# A Nanobody Meets a DUF4180 Protein: Helix, Strand and Charge

The site in this talk posed a mixed chemical problem. One part was a helix with a greasy, aromatic face, which asked to be covered by nonpolar side chains. Arginines flanked that face, and a buried arginine with no partner is costly. Beside it ran a strand offering backbone hydrogen bonds as well as side chains of both charges. A binder had to satisfy all of this at once.

The target was a DUF4180 domain-containing protein from Actinomycetes, and the stretch shown may be one domain of it. The binder was a nanobody, numbered sequentially along the chain. Every structure and every verdict here was computed: a structure prediction model scored each variant's interface, and nothing was measured.

Target: MTPPVRAAYGSPIFRRAWEKVLRAMPEKLVDLHGIRAVALDPYGERIRGERDAVDLVGVALGYDADMLVIPAGRFHDDFFRLSTRVAGDVVLKFQMYRIRVAVVGDISRHVARSSALRDFVAETNRGDGFWFVATEEELDARLAARTASGPATVP

Starting binder: QVQLVESGGGLVQAGGSLRLSCAASGRTSSIFIMGWFRQAPGKEREFVAAIIWSPGTTYYADSVKGRFTISRDNAKNTVYLQMNSLKPEDTAVYYCAAALMLKGLSSDYRPNSYWGQGTQVTVSS

Modelled complex:
Amino acid sequence: MTPPVRAAYGSPIFRRAWEKVLRAMPEKLVDLHGIRAVALDPYGERIRGERDAVDLVGVALGYDADMLVIPAGRFHDDFFRLSTRVAGDVVLKFQMYRIRVAVVGDISRHVARSSALRDFVAETNRGDGFWFVATEEELDARLAARTASGPATVP
Amino acid sequence: QVQLVESGGGLVQAGGSLRLSCAASGRTSSIFIMGWFRQAPGKEREFVAAIIWSPGTTYYADSVKGRFTISRDNAKNTVYLQMNSLKPEDTAVYYCAAALMLKGLSSDYRPNSYWGQGTQVTVSS
Repeated sequence: MTPPVRAAYGSPIFRRAWEKVLRAMPEKLVDLHGIRAVALDPYGERIRGERDAVDLVGVALGYDADMLVIPAGRFHDDFFRLSTRVAGDVVLKFQMYRIRVAVVGDISRHVARSSALRDFVAETNRGDGFWFVATEEELDARLAARTASGPATVP
Repeated sequence: QVQLVESGGGLVQAGGSLRLSCAASGRTSSIFIMGWFRQAPGKEREFVAAIIWSPGTTYYADSVKGRFTISRDNAKNTVYLQMNSLKPEDTAVYYCAAALMLKGLSSDYRPNSYWGQGTQVTVSS
């Protein structure tokens, strides 16, 4: 069994070689429309506050990544209770280090109980640095739309 | 297009050492992991060692832990496999491999990858 004559276009045979290694890694390094991003495991440590955000900034910087993709279930419920100030502290920390964040997952149970959280999510989603999206497909579409409109209009 | 060029293979007595090198050239900026696989006659290709380009985290197959060390030279876009305490069962064709970052959030874990032509390592008893 030899590699293809043309060096490794990712033919199905050789694309599978890395599968077991990559599945064993605690994080995935991915290219999202030209953005170097780290996708976090859904079963890791809960994010309870600013110190956890700093640790994740360290993860992103270690991979030389510009973005984190974080499953919504990684956040402790206090993040979604605005009176705790956890969300504000966490968002600010990621902004200070210029690490973009997409929180992926269904947060409707939190939003249904708090109009303040609903407004916070809507406002944060208007920006470019910290997003809440329900699905990975929604994140992909949002990034594709921004890529298509941004670079083509700047000389 | 990434091109990988291996060197350092050969014949060695059991207990000896060899150092394999793999130089990457071409469009290397999307490479996120490089490593070594091997294939002995009549067997399937198996993972040996890998290094993530940043932050430099290493992974090893259980059969080589403690004996093999993967390292990199960022300036030369080169990875090395230092193979110590070699055993006859290490005899194989060793392939350098590089994988590009996964495109999107796909769960198939099947990145586009590039492979060298392989270098023979033979460990005599």

In the starting model, CDR3 did much of the work. Binder A97, A99 and P111 lay against target W18 on the helix, with P111 also reaching L22. Binder L102 and G104 exchanged backbone hydrogen bonds with target D31 on the strand, while K103 formed a salt bridge with D31 and D108 formed one with target R15. L105 sat in a pocket of L32, V69 and E136. From CDR1, I33 touched W18 and F32 touched L22 and L29. From CDR2, S54 and P55 met target G62, and Y59 met M25.

## Round 1: P111D

This mutation put an acid near the end of CDR3, where a proline had been. With P111D installed, the binder was predicted to prove about equivalent to the starting design, which stayed the current lead. P111 had rested on target W18 and L22; D111 only grazed Y9. The binder resettled, and I33 and A99 both picked up contact with L22, which may have made up for the lost proline.

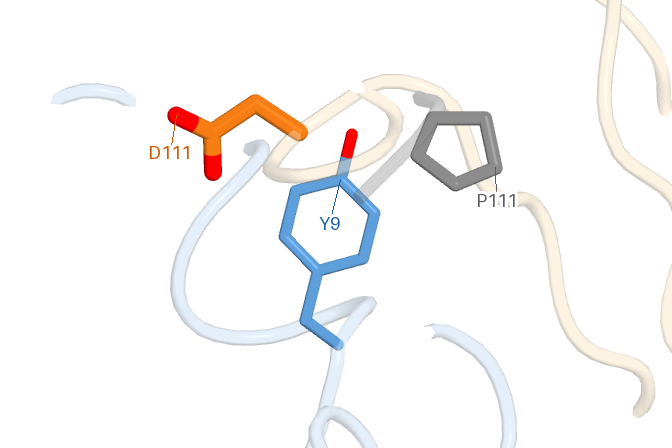
Close-up of P111D with the old binder laid onto the new pose: old side chain gray, new one orange, and target residue Y9 blue. The close-ups each come from a single predicted structure, whose polar contacts are dashed; the text goes by what most predictions agree on, which may be fewer bonds.

## Round 2: I33V, A99D and M101Q

Three mutations came together, one in CDR1 and two in CDR3. They left the binder's predicted hold on the target far looser than the current lead's, and were dropped. Before, I33 and A99 had touched target W18, and M101 had spanned L29, V30, D31 and R36. Afterwards the model could not settle on a binding arrangement, so there were no new contacts to read. An acid at 99, facing a tryptophan, is a plausible culprit, but the three were not separated.

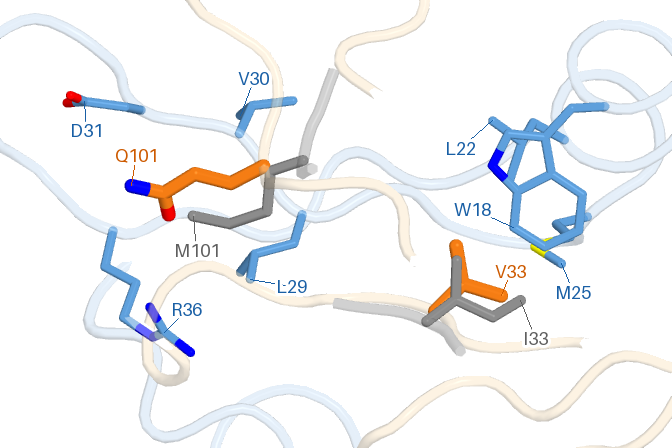
Close-up of M101Q and I33V, with target residues W18, L22, M25, L29, V30, D31 and R36.

## Round 3: G104R, D108A and N112M

All three sat in CDR3. Carrying them, the complex was predicted to be less stable than the current lead, which stood. G104 had shared backbone hydrogen bonds with target D31; R104 merely brushed L32. D108 had paired with target R15, and A108 touched nothing steadily. N112 had made only slight contact, and M112 made none that lasted. Y109 also let go of E19, L22 and R23. Leaving R15 without its acidic partner probably hurt, though the trio hides each share.

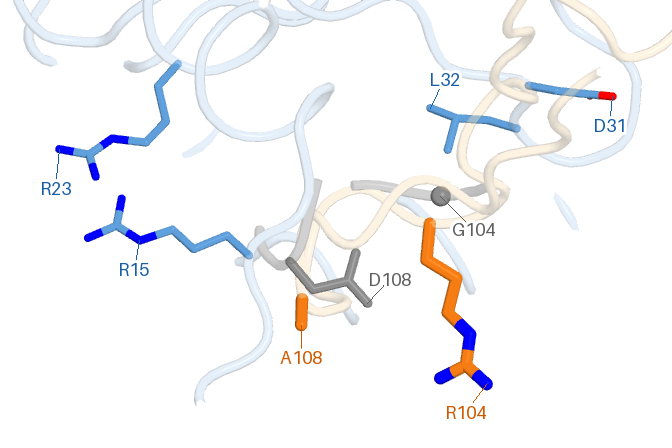
Close-up of G104R and D108A, with target residues R15, R23, D31 and L32.

## Round 4: A99G and D108T

Here CDR3 lost a methyl group at 99 and an acid at 108. With both in place, the binder was predicted to underperform the current lead by a wide margin, and the lead stood. G99 kept only a faint touch on target W18, and T108 gave up the salt bridge with R15. Binder R110 now sat near R15, positive beside positive, which may explain part of the drop. Which mutation weighed more is unknown.

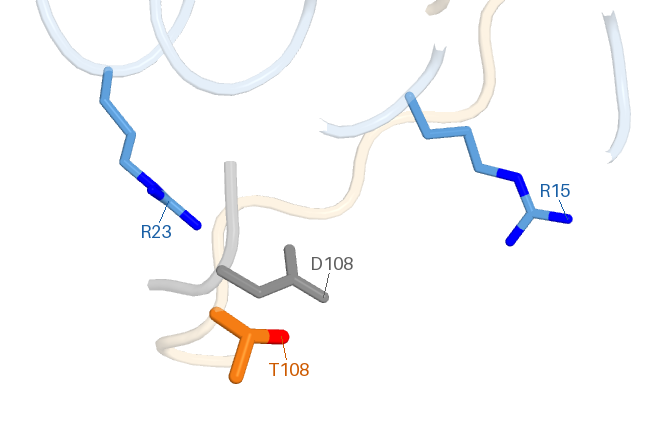
Close-up of D108T, with target residues R15 and R23.

## Round 5: Y109N and P111D

P111D returned, this time with a tyrosine-to-asparagine change two positions earlier in CDR3. The predicted outcome for the pair, set against the current lead, was a loss, and it was not kept. Y109 had lain across target E19, L22, R23 and K28; N109 held none of them, and D111 found no steady partner either. P111D alone had been roughly neutral, so the missing aromatic ring is the likelier cause, though the two could have interacted.

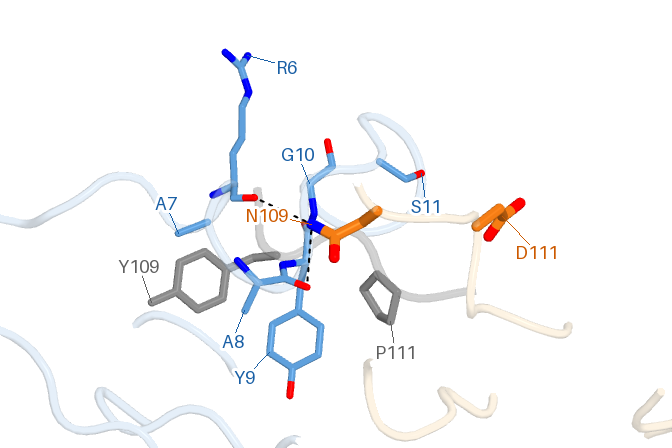
Close-up of Y109N and P111D with the old binder laid onto the new pose, and target residues R6, A7, A8, Y9, G10 and S11.

## Round 6: I33Y and N112Y

Two tyrosines went in, one in CDR1 and one late in CDR3. With them installed, the binder was predicted to prove far inferior to the current lead, which was kept. I33 had nestled against target W18, while N112 had only skimmed Y9, G10 and R15. No trustworthy arrangement came out of the model, so the new contacts are unknown. A bulky ring at 33 may have been too large for the space beside W18.

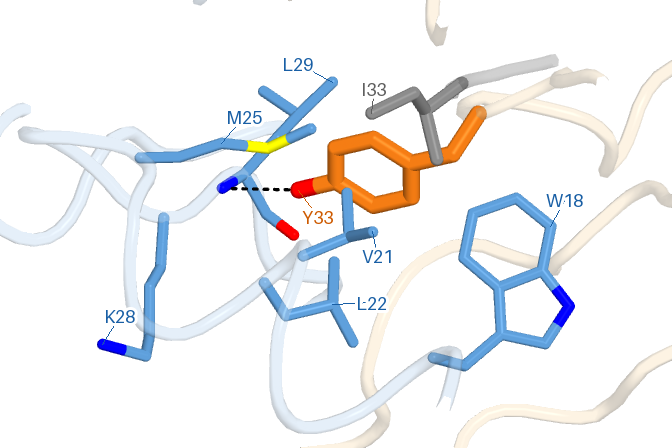
Close-up of I33Y, with target residues W18, V21, L22, M25, K28 and L29.

## Round 7: Y59D and P111T

This round paired a CDR2 mutation with one in CDR3. Together they left the predicted hold on the target much looser than the current lead's, and neither was carried forward. Y59 had covered target M25, and P111 had covered W18 and L22. Again the model gave no dependable placement. An acid at 59 would have swapped an aromatic ring for a charge beside nonpolar M25, a poor match, but P111T was never tried by itself.

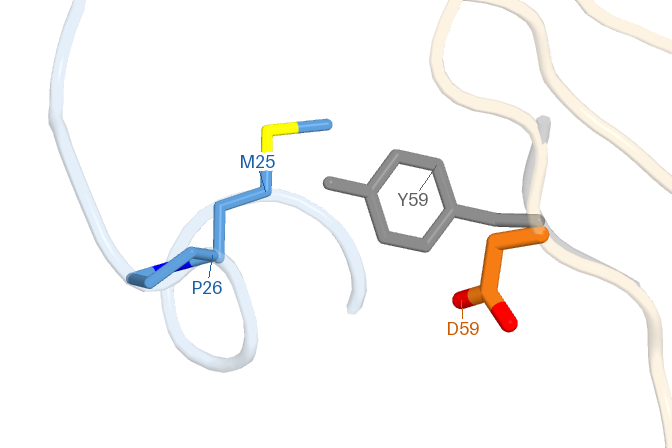
Close-up of Y59D laid onto the earlier design's pose, with target residues M25 and P26.

## Round 8: G104W

One mutation, and a drastic one: the smallest residue became the largest, at the CDR3 position paired with the strand. Carrying G104W, the complex was predicted to be far less stable than the current lead, which stayed. Yet W104 kept the backbone hydrogen bonds with target D31 and added contacts with V30, L32, V69, E136 and D140. Elsewhere, L105 left L32 and Y59 left M25 as the binder shifted. The contact list alone doesn't explain so large a drop; the ring's bulk may have strained the fit.

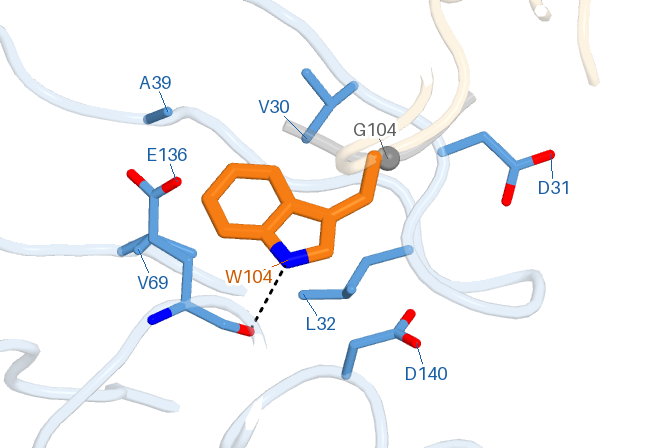
Close-up of G104W, with target residues V30, D31, L32, A39, V69, E136 and D140.

## Round 9: A99L

Position 99 came up again, now with a larger nonpolar side chain. With A99L in place, the binder was predicted to outperform the current lead, and it became the new one. A99 had touched only target W18; L99 kept W18 and reached L22 as well. Some contacts went the other way, with A50 leaving W18 and Y109 leaving E19 and L22. The likely gain was more greasy surface covered on the helix.

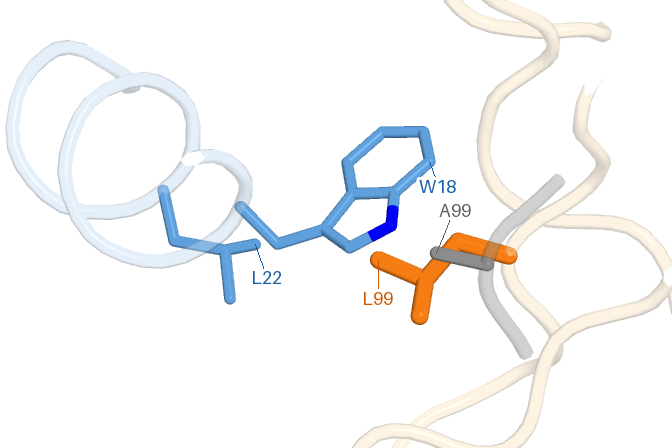
Close-up of A99L, with target residues W18 and L22.

## Round 10: L105D, Y109R and Y114E

Three charged residues entered CDR3 of the A99L lead. The predicted outcome, against that lead, was a heavy loss, and all three were discarded. L105 had been packed among target V30, L32, V69 and E136, Y109 had touched K28, and Y114 had no steady contact. The model found no reliable pose. L105D would have set an acid beside acidic E136 and among nonpolar side chains, a reasonable suspect within an unseparated trio.

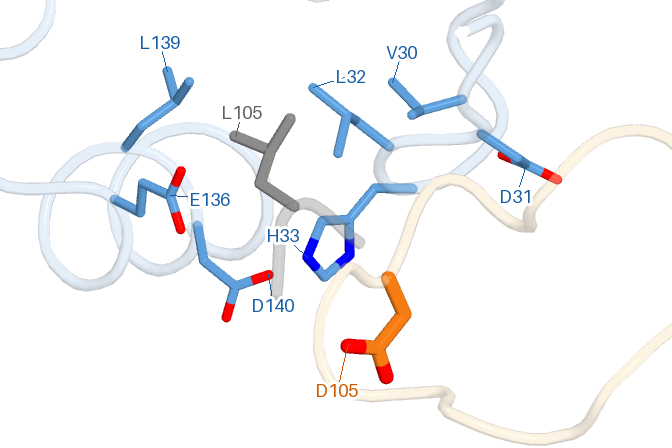
Close-up of L105D laid onto the earlier design's pose, with target residues V30, D31, L32, H33, E136, L139 and D140.

## Round 11: F32V, G35Y and L102G

Two mutations fell in CDR1 and one in CDR3. With them installed, the binder was predicted to prove far inferior to the current lead, which stood. F32 had covered target M25, K28 and L29; V32 kept only L29. Y35 gained L22 and M25. G102 held its backbone hydrogen bonds with L29 and D31 but lost its side-chain contact with L22 and K28. The binder docked in a different way altogether, perhaps because two large nonpolar side chains had been cut down.

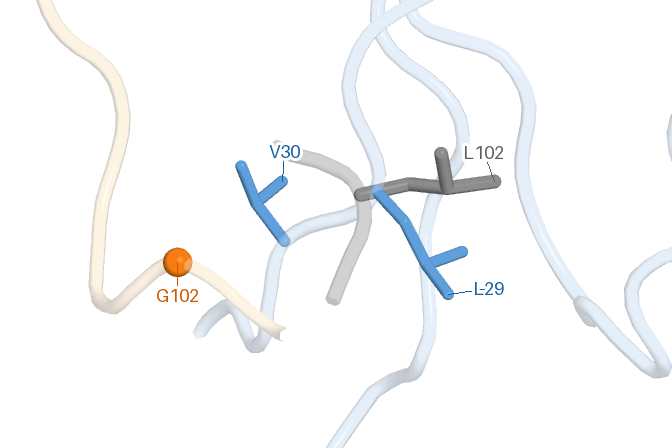
Close-up of L102G with the old binder laid onto the new pose, and target residues L29 and V30.

## Round 12: S30R and I33V

Both mutations sat in CDR1. They left the predicted hold on the target tighter than the current lead's, and both were carried forward. S30 had touched nothing steadily; R30 formed a salt bridge with target D31. V33, slightly smaller than the isoleucine, still rested on W18 and M25. The new charge pair is the natural explanation, though the two were not tested apart.

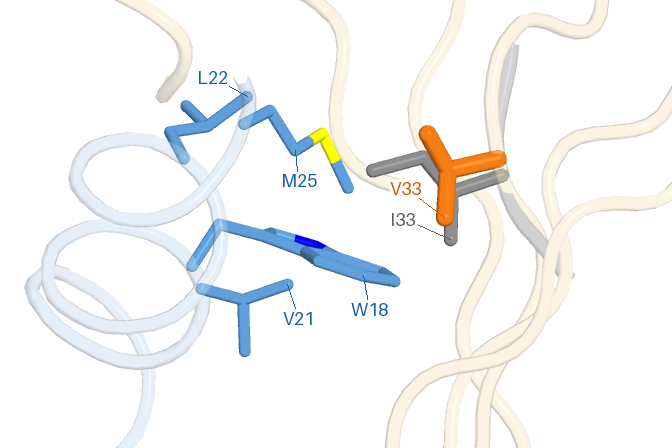
Close-up of I33V, with target residues W18, V21, L22 and M25.

## Round 13: A97L, L102Y and G104K

Three CDR3 positions grew larger at once. Carrying them, the complex was predicted to be far less stable than the current lead, so they were dropped. L97 still lay on target W18, and Y102 kept K28 and its backbone bonds while adding V30. K104, however, lost the backbone hydrogen bonds that G104 had shared with D31. F32 also left M25, and M101 left R36. The added bulk may have pushed the loop out of register.

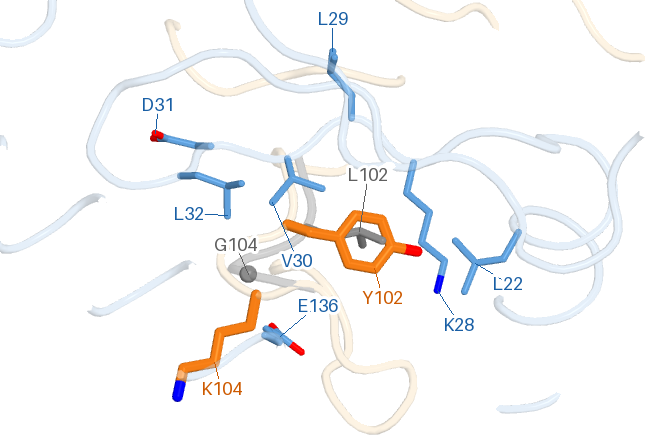
Close-up of L102Y and G104K, with target residues L22, K28, L29, V30, D31, L32 and E136.

## Round 14: G35S, A98L and L102R

One mutation was in CDR1 and two were in CDR3. With all three in place, the binder was predicted to underperform the current lead badly, and the lead stayed. G35 and A98 had each made slight contact with target W18, while L102 had lain on K28. No credible pose emerged. Arginine at 102 would have brought a positive charge to positive K28, which may have contributed.

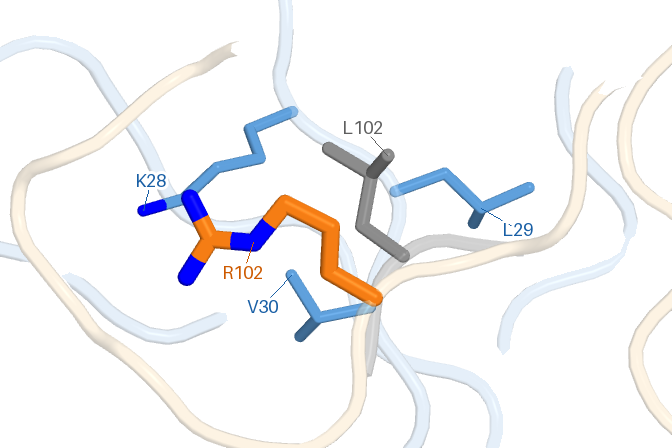
Close-up of L102R, with target residues K28, L29 and V30.

## Round 15: L102V

This time position 102 changed alone, and only by a small trim of a nonpolar side chain. The predicted outcome, against the current lead, was a large loss, and L102 was retained. V102 gave up the contact with target K28 and the backbone bond with L29, keeping only the one with D31. Y109 gained K28 and a side-chain hydrogen bond to the backbone of L29, without rescuing the score. Valine was probably too short to fill leucine's place.

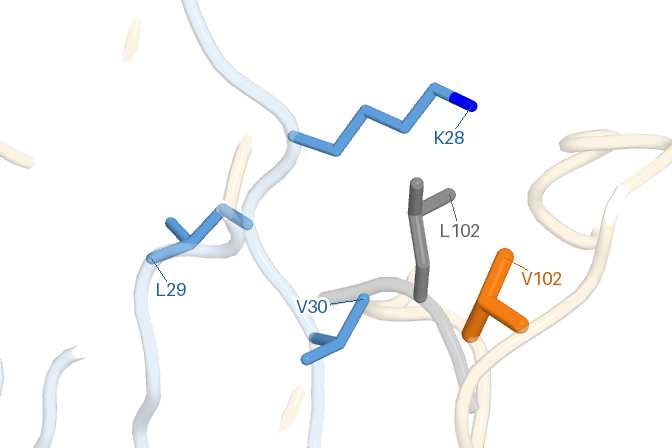
Close-up of L102V, with target residues K28, L29 and V30.

## Round 16: I52V, S54N and P55V

The whole set lay in CDR2. With these mutations installed, the binder was predicted to prove superior to the current lead, and it took over. S54 had hydrogen-bonded to the backbone of target G62; N54 bonded to R36 instead and lay on Y63. V55 kept P55's contacts with G62 and Y63, and V52 kept Y63 but gave up M25. G104 lost its backbone bonds with D31, while S106 gained one to E136. N54's polar link to R36 may have helped, but credit belongs to the set.

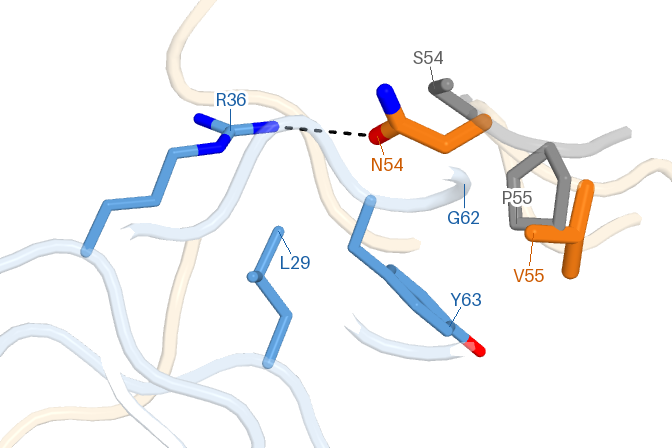
Close-up of S54N and P55V, with target residues L29, R36, G62 and Y63.

## Round 17: Y109P

Position 109 returned, alone. Y109P left the predicted hold on the target about as it was in the current lead, so the lead did not change. Y109 had touched only target K28 by this stage; P109 touched L22. K103 lost its salt bridge with D31, but G104 regained its backbone bonds there. The tyrosine had fewer contacts to lose than in the starting design, which may be why its removal cost little.

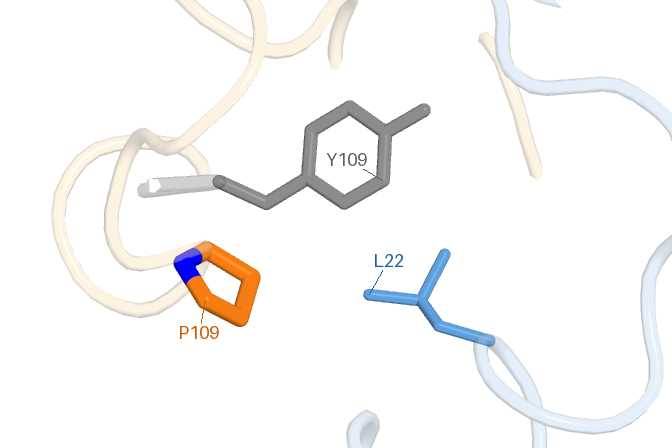
Close-up of Y109P with the old binder laid onto the new pose, and target residue L22.

## Round 18: N112E

A neutral residue late in CDR3 became an acid. Carrying N112E, the complex was predicted to be about as stable as the current lead, which was retained. N112 had no steady contact, and E112 settled against target Y9. Against that, K103 lost its salt bridge with D31, and S106 lost its backbone bond to E136. These changes may simply have offset one another.

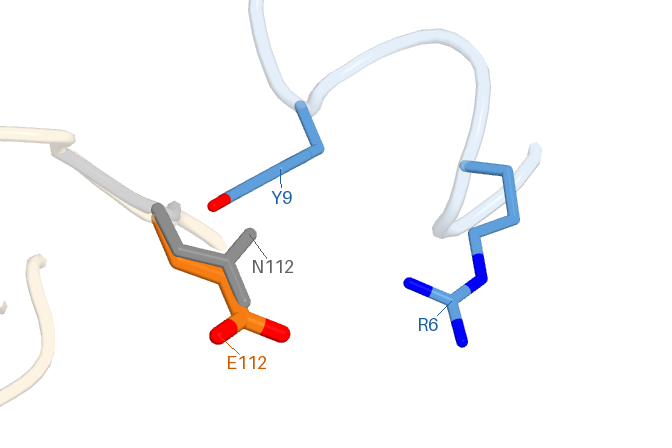
Close-up of N112E, with target residues R6 and Y9.

## The lead that remained

The best design overall was the one from round 16, carrying S30R, I33V, I52V, S54N, P55V and A99L. It was predicted to be far better than the starting binder; whether it binds in reality is unknown.

Final binder: QVQLVESGGGLVQAGGSLRLSCAASGRTSRIFVMGWFRQAPGKEREFVAAIVWNVGTTYYADSVKGRFTISRDNAKNTVYLQMNSLKPEDTAVYYCAALLMLKGLSSDYRPNSYWGQGTQVTVSS

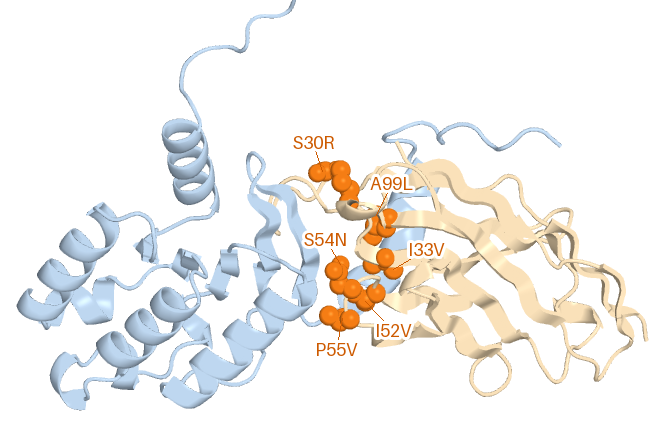
The whole final complex, with the target pale blue, the binder pale orange, and the side chains that differ from the start shown as orange spheres.

## What this target wants from a binder

The predictions favored a nonpolar side chain at binder position 99, large enough to cover target W18 and L22. Leucine improved on alanine by itself, while glycine and aspartate appeared only in losing combinations. Position 33, also against W18, accepted valine in a winning pair; tyrosine there came with a heavy loss, but alongside another mutation.

Position 102 favored leucine. Even valine was costly alone, and glycine, tyrosine and arginine all sat in losing sets. Position 104 favored glycine beside the strand: tryptophan alone was strongly disfavored, and arginine and lysine fared poorly in company. At 105, leucine suited the pocket of L32, V69 and E136, and an acid there is best avoided, though that was tested only within a trio.

For charge, the predictions favored answering target D31 with a basic residue, as R30 and K103 did, and keeping D108 opposite R15. The evidence is shared in both cases, since S30R came with I33V and both D108 replacements came with other mutations. In CDR2, valine at 52, asparagine at 54 and valine at 55 worked as a set against Y63, G62 and R36. Y59 is worth keeping near M25, with the caution that its one replacement was also paired.

The end of CDR3 looked more forgiving. P111D, Y109P and N112E were each roughly neutral alone, although the first two were tried in different leads and never together. The broader lesson is to match greasy with greasy and charge with its opposite, and to distrust added bulk: G104W gained contacts and was still predicted to be far worse.